# Antibody substitutions against a DUF1311 domain-containing protein

This site on a bacterial DUF1311 domain-containing protein asks a binder to satisfy opposite charges on one largely helical surface. Acidic side chains lie a few turns from a pair of arginines, while nearby leucines and tyrosines offer nonpolar surface to cover. All structures and outcomes here are computed rather than measured, so every effect on binding is a prediction.

Target sequence: MRFACLLMAGCLGTVALQVQAATGYSQEYIQCMNFSYGKTAKLQKCVKKELKAQNKRLKKNYKTYLELNAGYRNNIRDQHTVWQRKLSQQCKLTMNTQYAQIKQGQCALEMVKDQANLYQSRSYRAGV

Starting antibody Fv: VH: QVQLVQSGAEVKKPGASVKVSCKASGYTFTDYIIHWVRQAPGQGLEWMGYIDPRKGDTKYHQNFKDRVTMTRDTSISTAYMELSRLRSDDTAVYYCARPEGIYSILGPLPYWGQGTTVTVSS VL: DIVMSQSPSSLSASVGDRVTITCKSSQSVKLYKNAGDELAWYQQKPGKSPKLLIYWASSLQSGVPDRFSGSGSGTDFTLTISSLQPEDFATYYCQQDLTLYTFGQGTKLEIK

Predicted structure:
């Protein structure tokens, strides 16, 4: 997501070359987590909000990916289904605590963000 | 019915240049990148570079950047690869190839031309 | 460049055998931590252009028989032919497309 840095023109005071935009998380999420200071209710709110945003982004990127790779449409749908099963199996709730729910959400968030990034990158890959 | 049809075999002397053509059909030529890959006798595949046919933008592998020129003619849906200052170790089959995805620079290469044999000998 | 190393360099097998070819990359070919193995397998017969068999490590190209399969992730990948057929005599190449294109050196498969 190279355009995130451009949209983050207001974050130009950052050092080196800007860096962290490569994570693919929103600036709002980064700030929310940074200012929660470990308070579990606030952390959970940050994760839930970002997960909602990233799922919306995933849905949009998946649609574009199918359109731009029509010759692979069936395989892309199959891979997406396999990924959904992997998400559900890899990010299982381990205990019935708020901390475990936050960790489950973070697991899901990382996988959803990475999959949304994958669909975008494979649709518009720039050469290096 | 995507097809990439290349020009015929060439025999060249060291120091000469060769220009290989790759005519595309069955799709919108300007929507897809064309890659060039070569294979010396008994050897593996070596990527040379690509051209984006919309604006003619190119990227060359470091090993060829001072001797290769890739161009295209959108009016006849044809890409070209020219290799100059030929040496005997440039003897190879030269292929054009196209990715599956629209506007994708990289990715799987399901479509290949038939290959053009270039022989460089004294 | 990412170096792709195949093993073995050549092998002979009988019709009906299960054949396994491996490919190692010098660095991970994942596009993201949890997603994307940018690896393909090609078959090439003498005098012919390469034919795409497997893309994205494990996806079967349209028109390729399902006796071909790909597996692996990150740096270690395997092409498997579950029941070798006479028409499978060829050289096989792995290829990464994470950064430009690099191909493995090839594995020549001969049918006994």
């Amino acid at each position: 997501m190279r355009f995130a840095c451009l949209l983050m023109a207001g974050c130009l005071g950052t050092v080196a070359l800007q860096v962290q935009a490569a994570t693919g998380y929103s600036q709002e999420y980064i700030q929310c987590m940074n200012f929660s200071y470990g308070k579990t209710a606030k952390l959970q709110k940050c994760v839930k909000k970002e997960l909602k945003a990233q799922n919306k982004r995933l849905k949009k990127n998946y649609k574009t990916y199918l359109e731009l790779n029509a010759g692979y449409r069936n395989n892309i749908r199959d891979q997406h289904t396999v990924w959904q099963r992997k998400l559900s199996q890899q990010c299982k709730l381990t205990m019935n605590t708020q901390y475990a729910q936050i960790k489950q959400g973070q697991c899901a968030l990382e996988m959803v963000k990475d999959q949304a990034n994958l669909y975008q990158s494979r649709s518009y890959r720039a050469g290096v | 019915q995507v097809q990439l049809v290349q020009s015929g075999a060439e025999v060249k002397k060291p120091g000469a240049s060769v220009k290989v053509s790759c005519k595309a059909s069955g799709y919108t030529f300007t929507d897809y990148i064309i890659h060039w890959v070569r294979q010396a006798p008994g050897q593996g595949l070596e990527w040379m570079g690509y051209i984006d046919p919309r604006k003619g933008d190119t990227k060359y592998h470091q090993n060829f950047k001072d001797r290769v020129t890739m161009t295209r003619d959108t009016s006849i849906s044809t890409a070209y690869m020219e290799l100059s200052r030929l040496r005997s170790d440039d003897t190879a089959v030269y292929y054009c190839a196209r990715p599956e995805g629209i506007y994708s620079i990289l990715g799987p290469l399901p479509y290949w031309g038939q290959g053009t044999t270039v022989t460089v000998s004294s | 460049d990412i170096v792709m190393s195949q093993s073995p360099s050549s092998l002979s097998a009988s019709v009906g055998d299960r054949v396994t070819i491996t490919c190692k990359s010098s660095q991970s070919v994942k596009l993201y931590k949890n997603a994307g193995d940018e690896l393909a397998w090609y078959q090439q017969k003498p005098g012919k252009s390469p034919k795409l068999l497997i893309y994205w490590a494990s996806s079967l190209q349209s028109g390729v028989p399902d006796r071909f399969s790909g597996s692996g992730s990150g740096t270690d990948f395997t092409l498997t032919i579950s029941s070798l057929q006479p028409e499978d005599f060829a050289t096989y190449y792995c290829q990464q497309d994470l950064t430009l294109y690099t191909f493995g050196q090839g594995t020549k498969l001969e049918i006994k």

Numbering is sequential along each chain, not by an antibody scheme, and residues without a heavy-chain or light-chain label belong to the target.

In the starting model, CDR-L1 lies along the helix from Glu110 to Arg122, CDR-L2 and its neighboring framework meet Tyr72 and Asn75, and CDR-L3 engages Arg125. CDR-H3 spans Leu68, Tyr72 and Arg125. Each step is compared with the working design, the best sequence up to that point.

1. Once heavy-chain Glu100Asp and light-chain Lys33Pro/Gly36Pro/Leu100Tyr are in the sequence, predicted affinity is far lower. Beforehand, heavy-chain Glu100 hydrogen-bonds to the Gly71 backbone and light-chain Lys33 forms a salt bridge with Glu110. The variant cannot be placed reliably. The prolines remove that lysine's charge and may distort CDR-L1, though no substitution is tested alone.

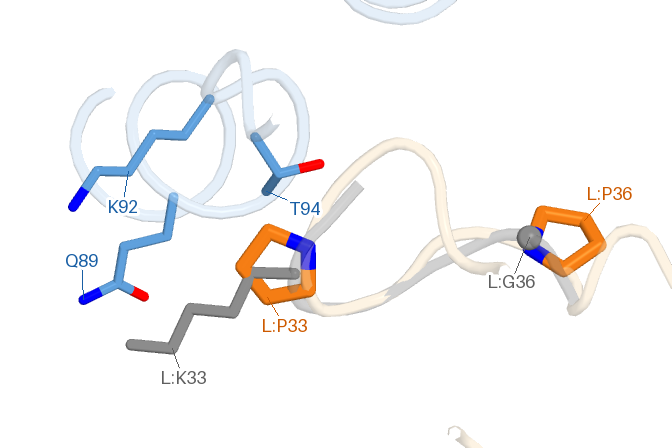
Light-chain Lys33Pro/Gly36Pro near Gln89, Lys92 and Thr94, with the previous binder overlaid on the new pose (old side chains gray, new ones orange, target residues blue). Dashes in these pictures mark polar contacts in a single prediction; some don't hold up in repeat predictions, and the text doesn't count them.

2. The binder bearing heavy-chain Ser104Gly and light-chain Gly36Glu is predicted to hold the target far less well than the working design. The serine originally hydrogen-bonds to the Arg122 backbone, and the light-chain glycine grazes Leu118 and Arg122. The new pose is uncertain. As in step 1, light-chain position 36 may need glycine's small size or flexibility.

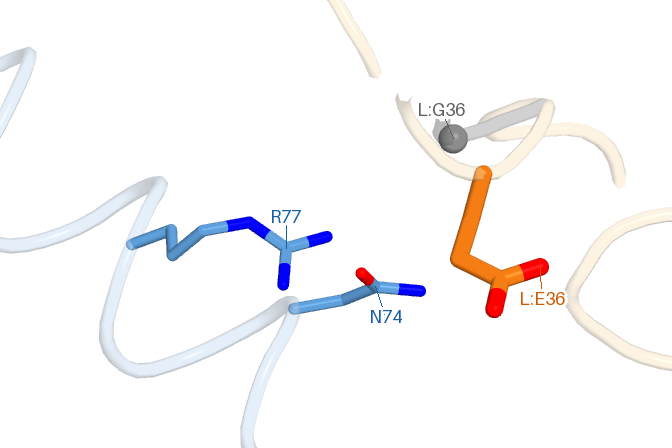
Light-chain Gly36Glu with Asn74 and Arg77, the previous binder overlaid on the new pose.

3. With heavy-chain Glu100Arg and light-chain Asp37Ile, computed affinity falls sharply. The original glutamate rests against Gly71 and Tyr72, and the aspartate sits at the edge of Arg122. No dependable pose emerges. Both substitutions make the binder more positive, which may be unfavorable near the target's arginines.

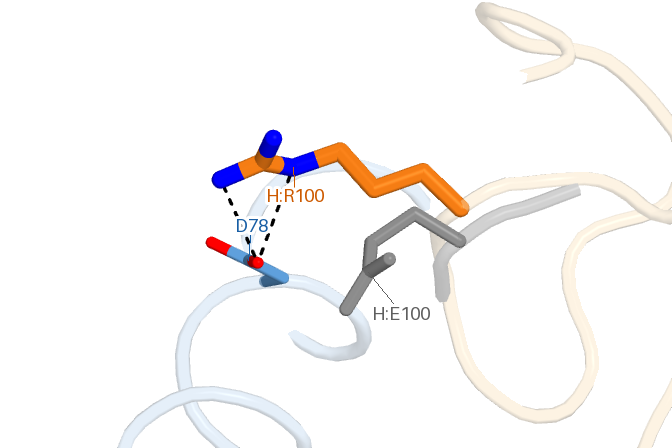
Heavy-chain Glu100Arg with Asp78, the previous binder overlaid on the new pose.

4. According to the prediction, heavy-chain Ser104Asp and light-chain Thr99Asp make the binder much worse at holding the target. The serine bonds to the Arg122 backbone and the threonine lies just within reach of Arg125, so acids might seem complementary, yet the variant finds no convincing placement. Charged aspartate cannot replace a hydroxyl as a hydrogen-bond donor and is costly to bury, either of which could contribute.

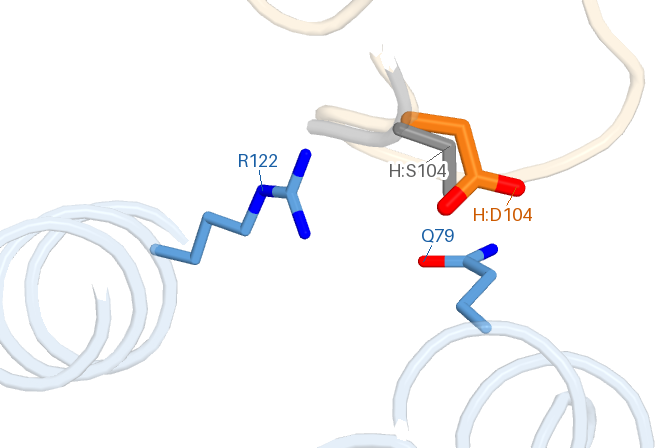
Heavy-chain Ser104Asp with Gln79 and Arg122, the previous binder overlaid on the new pose.

5. After heavy-chain Ile102Lys/Ser104Met and light-chain Asn34His/Thr99Arg, the binder is expected to bind more tightly. Heavy-chain Lys102 keeps isoleucine's packing and backbone hydrogen bond with Leu68, while heavy-chain Met104 packs against Arg122 in place of serine's hydrogen bond. Light-chain His34 gives up a side-chain bond to Asp114 for one to Glu110 and adds packing against Glu110 and Met111. The light-chain Lys33 backbone gains a bond to Asp114, and light-chain Arg99 makes no lasting contact. Broader packing may explain the gain, but the credit cannot be divided. All four substitutions enter the working design.

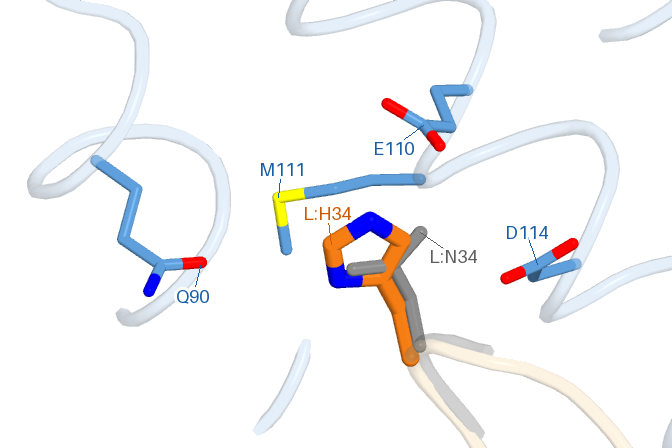
Light-chain Asn34His with Gln90, Glu110, Met111 and Asp114.

6. Once light-chain Lys30Ala/His34Asp is in place, predicted affinity is lower. Light-chain position 30 has no stable contact either way, but the new aspartate loses histidine's hold on Glu110, Met111 and Asp114, plausibly through repulsion between acids. Neighboring contacts shift too: light-chain Tyr32 bonds to Asn117 instead of Ser121, and light-chain Lys33 and Ala35 release Asp114.

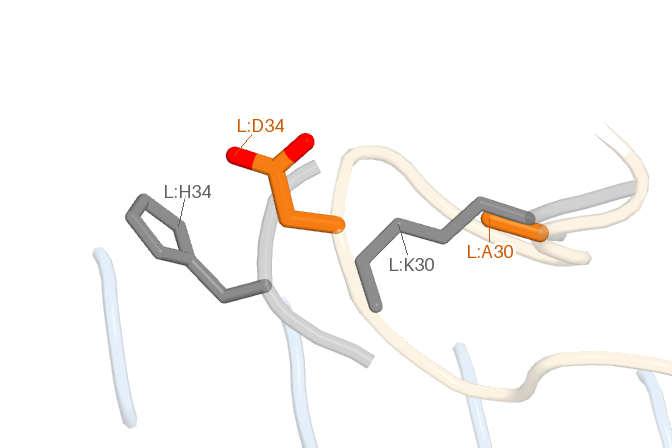
Light-chain Lys30Ala/His34Asp, the previous binder overlaid on the new pose, with no target residue near enough to draw.

7. The binder bearing heavy-chain Gly101Val and light-chain Gln61Ile is modelled as binding far more weakly. In the working design, the glycine skims Leu68 and Asn69, while the glutamine packs and hydrogen-bonds with Tyr72. The variant's pose is unreliable, so crowding by valine and loss of the glutamine's bond remain only possible causes.

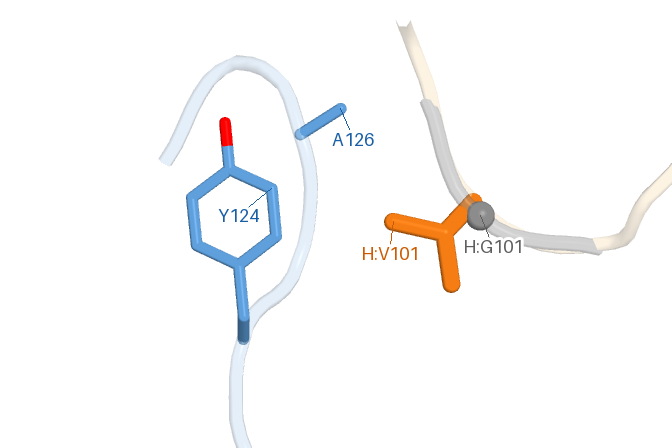
Heavy-chain Gly101Val with Tyr124 and Ala126, the previous binder overlaid on the new pose.

8. With light-chain Tyr32Phe/His34Asp, computed affinity decreases greatly. Phenylalanine stays against Asp114 and Asn117 but loses tyrosine's contacts with Leu118 and Ser121, including the hydrogen bond. Aspartate again disengages from the acidic patch, and light-chain Tyr55 loses its bond to Asn75. The steeper fall than in step 6 suggests that the light-chain Tyr32 hydroxyl helps seat the loop.

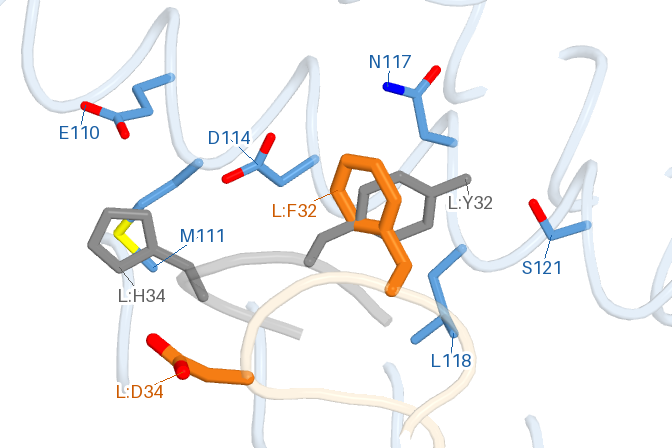
Light-chain Tyr32Phe/His34Asp with Glu110, Met111, Asp114, Asn117, Leu118 and Ser121.

9. According to the prediction, heavy-chain Asp52Trp/Ile105Leu leaves the binder about equally able to hold the target. Tryptophan packs against Val128, where aspartate only brushes Ala126 and Gly127. Leucine keeps isoleucine's contact with Ala126 and exchanges Tyr124 for Arg125. Extra bulk at the target's terminus appears to bring little net benefit, and the pair is not kept.

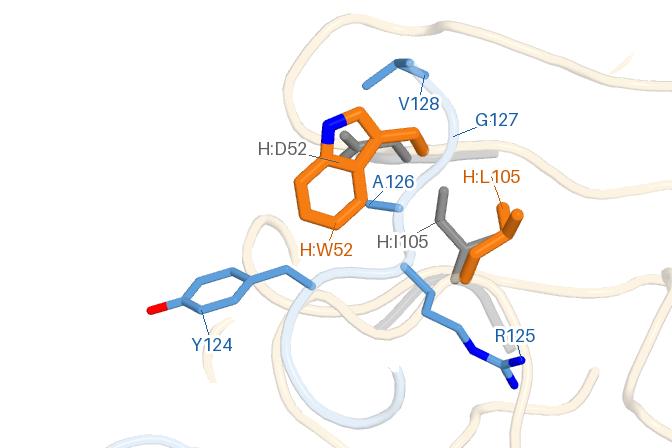
Heavy-chain Asp52Trp/Ile105Leu with Tyr124 through Val128.

10. After heavy-chain Tyr103Trp and light-chain Lys33Arg, the binder is expected to bind more loosely. Arginine preserves lysine's salt bridge to Glu110 and backbone bond to Asp114. Tryptophan still meets Leu68 but loses tyrosine's packing with Arg125 and backbone bond with Ala126, making the larger ring the likelier cause.

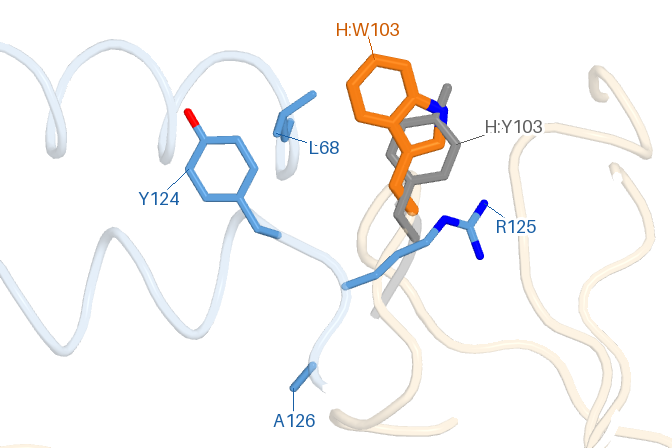
Heavy-chain Tyr103Trp with Leu68, Tyr124, Arg125 and Ala126.

11. Once light-chain His34Asn/Ser58Thr is in the sequence, predicted affinity is essentially unchanged. Asparagine gives up Glu110 and Met111 but restores its side-chain bond to Asp114, apparently an even exchange. Light-chain position 58 has no persistent contact before or after. The working design remains that of step 5.

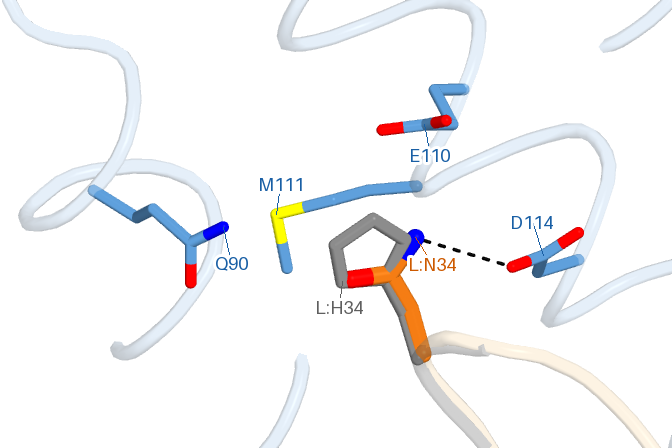
Light-chain His34Asn with Gln90, Glu110, Met111 and Asp114.

12. The binder bearing heavy-chain Glu100Met/Ile105Thr is predicted to hold the target better than the working design. Methionine keeps glutamate's packing with Tyr72 but loses Gly71. Threonine replaces isoleucine's packing against Tyr124 and Ala126 with a hydrogen bond to the Ala126 backbone. Some packing with Tyr72 and Arg122 disappears elsewhere, so contacts alone do not explain the gain; an uncharged side chain may be easier to bury beside Tyr72. Both substitutions are carried forward.

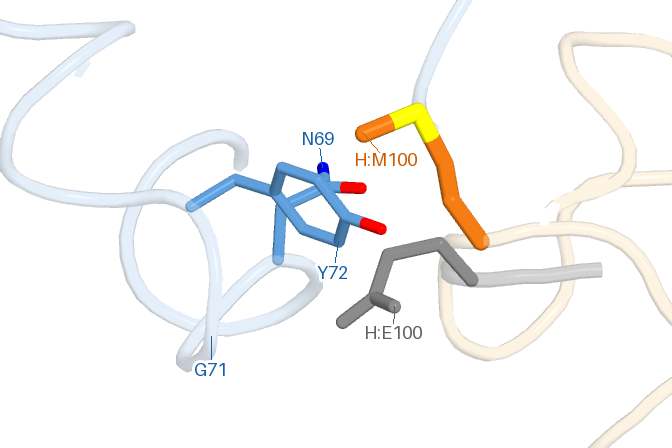
Heavy-chain Glu100Met with Asn69, Gly71 and Tyr72.

13. With heavy-chain Lys102Ile/Pro110Trp and light-chain His34Asn/Ser59Thr, computed affinity drops steeply, and no trustworthy pose remains. The isoleucine and asparagine both fit in the starting complex, which directs suspicion toward the other substitutions. Tryptophan replaces a compact proline at the margin of Tyr72, and threonine adds a branch where serine bonds to Asn75.

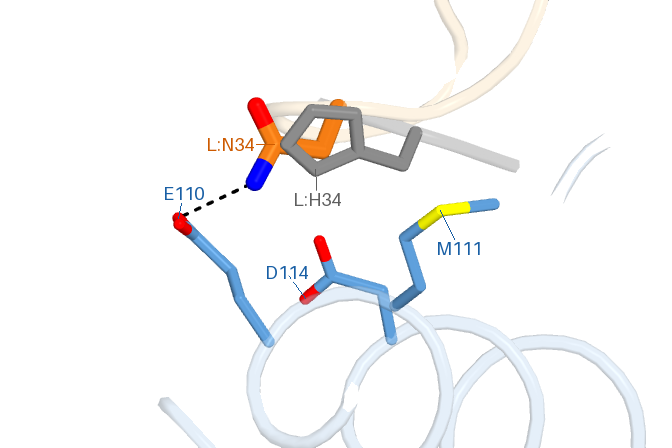
Light-chain His34Asn with Glu110, Met111 and Asp114.

14. According to the prediction, heavy-chain Lys102Tyr and light-chain Tyr32Asn make the binder far worse at holding the target. The lysine normally engages Leu68, and the light-chain tyrosine covers Asp114, Asn117, Leu118 and Ser121. The new contacts cannot be assigned with confidence. Asparagine is probably too small to cover that helical face, although the heavy-chain change may also contribute.

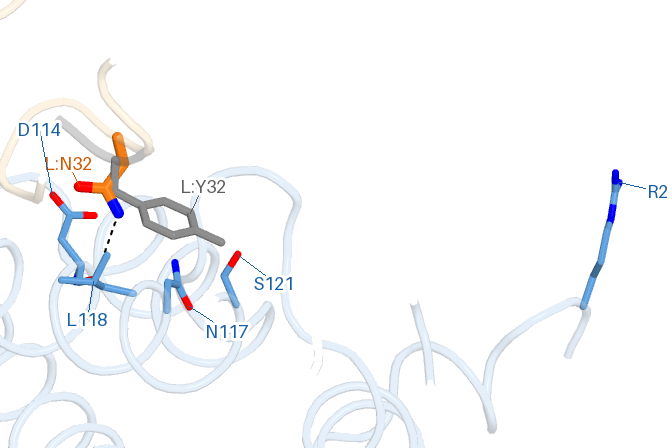
Light-chain Tyr32Asn with Arg2, Asp114, Asn117, Leu118 and Ser121.

15. After light-chain Tyr32Phe/Ser59Phe, looser binding is expected. Light-chain Phe32 retains the ring's packing but cannot hydrogen-bond to Ser121. Light-chain Phe59 trades serine's bond with Asn75 for packing against Gln79, and heavy-chain Lys102 loses its backbone bond to Leu68. Nonpolar contact appears not to compensate for these lost hydrogen bonds.

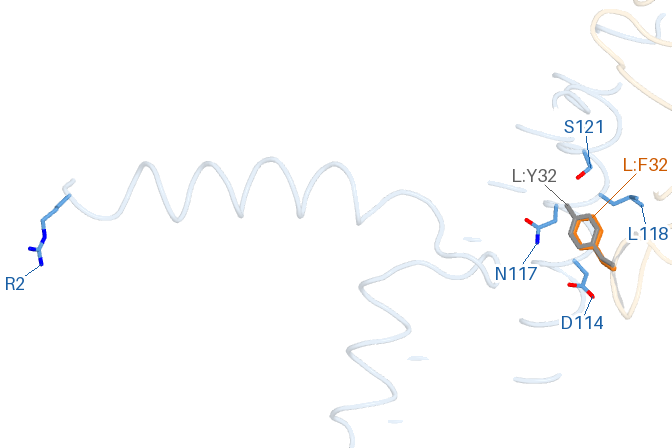
Light-chain Tyr32Phe with Arg2, Asp114, Asn117, Leu118 and Ser121.

16. Once heavy-chain Arg54Val/Asp57Arg and light-chain Ala35Val/Tyr55Phe are present, predicted affinity is much lower. Heavy-chain position 54 stays unengaged, while heavy-chain Arg57 gains a bond to the Gly127 backbone. Light-chain Phe55 loses tyrosine's bond to Asn75, and light-chain Val35 loses alanine's contact with Gln115. Valine may displace CDR-L1, since light-chain Lys33 releases Asp114 and light-chain His34 releases Glu110. New CDR-L2 contacts with Ile76 and Gln79 seem insufficient to offset this.

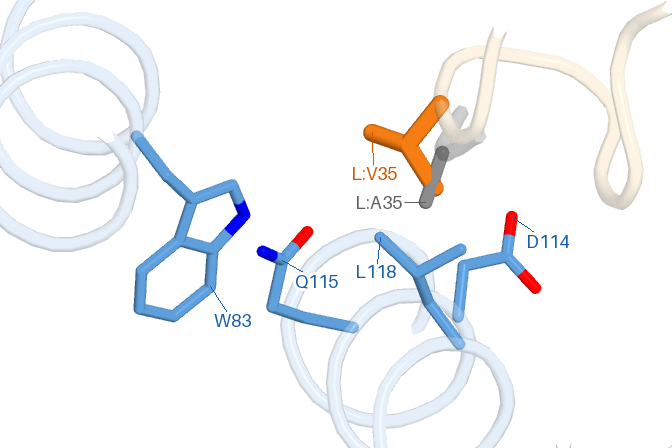
Light-chain Ala35Val with Trp83, Asp114, Gln115 and Leu118.

17. The binder bearing heavy-chain Tyr50Leu and light-chain His34Asn is modelled as binding more tightly than the working design. Leucine only grazes Val128, much as tyrosine does Ala126. Asparagine keeps histidine's bond to Glu110 and adds a side-chain bond to Asp114. Elsewhere, heavy-chain Thr105 meets Val128, and Arg125 gains a salt bridge with light-chain Glu38 and a bond to the light-chain Leu98 backbone. Because the same reversion brings no gain in step 11, the smaller leucine may let the interface settle, though the backgrounds differ. Both substitutions are kept.

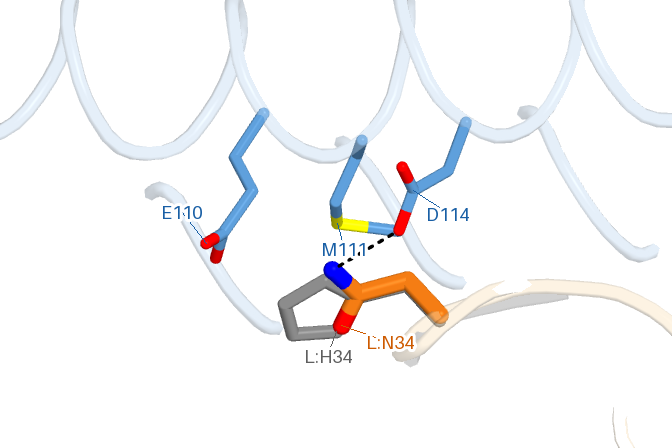
Light-chain His34Asn with Glu110, Met111 and Asp114.

The best design overall is that of step 17: VH: QVQLVQSGAEVKKPGASVKVSCKASGYTFTDYIIHWVRQAPGQGLEWMGLIDPRKGDTKYHQNFKDRVTMTRDTSISTAYMELSRLRSDDTAVYYCARPMGKYMTLGPLPYWGQGTTVTVSS VL: DIVMSQSPSSLSASVGDRVTITCKSSQSVKLYKNAGDELAWYQQKPGKSPKLLIYWASSLQSGVPDRFSGSGSGTDFTLTISSLQPEDFATYYCQQDLRLYTFGQGTKLEIK

It carries heavy-chain Tyr50Leu/Glu100Met/Ile102Lys/Ser104Met/Ile105Thr and light-chain Thr99Arg, with light-chain Asn34 restored. It is predicted to bind far better than the starting design, and its interface is modelled with confidence.

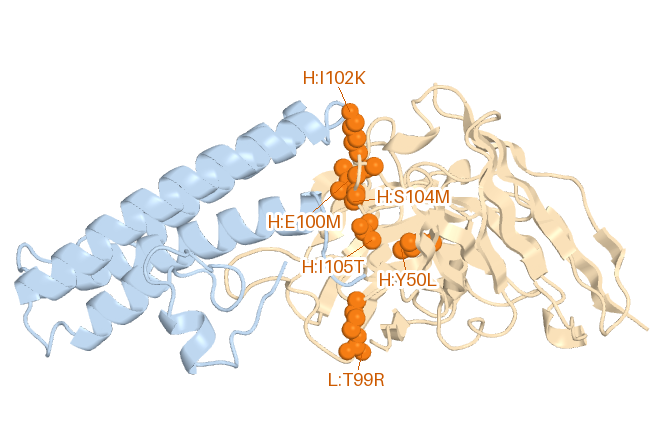
The final complex, with the target pale blue, the binder pale orange and side chains that differ from the start as orange spheres.

The predictions favor a light chain that matches the target's charges and hydrogen-bonding groups closely. At Glu110 and Asp114, this means light-chain Lys33 and a neutral hydrogen-bond donor, asparagine or histidine, at light-chain position 34. Light-chain Leu31, Tyr32 and the small Ala35 cover Leu118, with the tyrosine hydroxyl reaching Ser121. Light-chain Glu38 pairs with Arg122 and joins light-chain Asp97 at Arg125, while light-chain Tyr55, Ser59 and Gln61 supply polar groups to Asn75 and Tyr72.

In the heavy chain, the favored combination has methionine at position 100 against Tyr72, a backbone bond from position 102 to Leu68 with Tyr103 alongside, and Leu106 against Arg125. Heavy-chain Leu50, Met104 and Thr105 accompany predicted gains, though none is tested alone.

The predictions disfavor an acid at light-chain position 34, replacement of light-chain Gly36 or heavy-chain Gly101, a larger ring at heavy-chain position 103, and removal of the hydroxyls that meet Ser121 and Asn75. Each of these cautions is inferred from substitutions made in combination.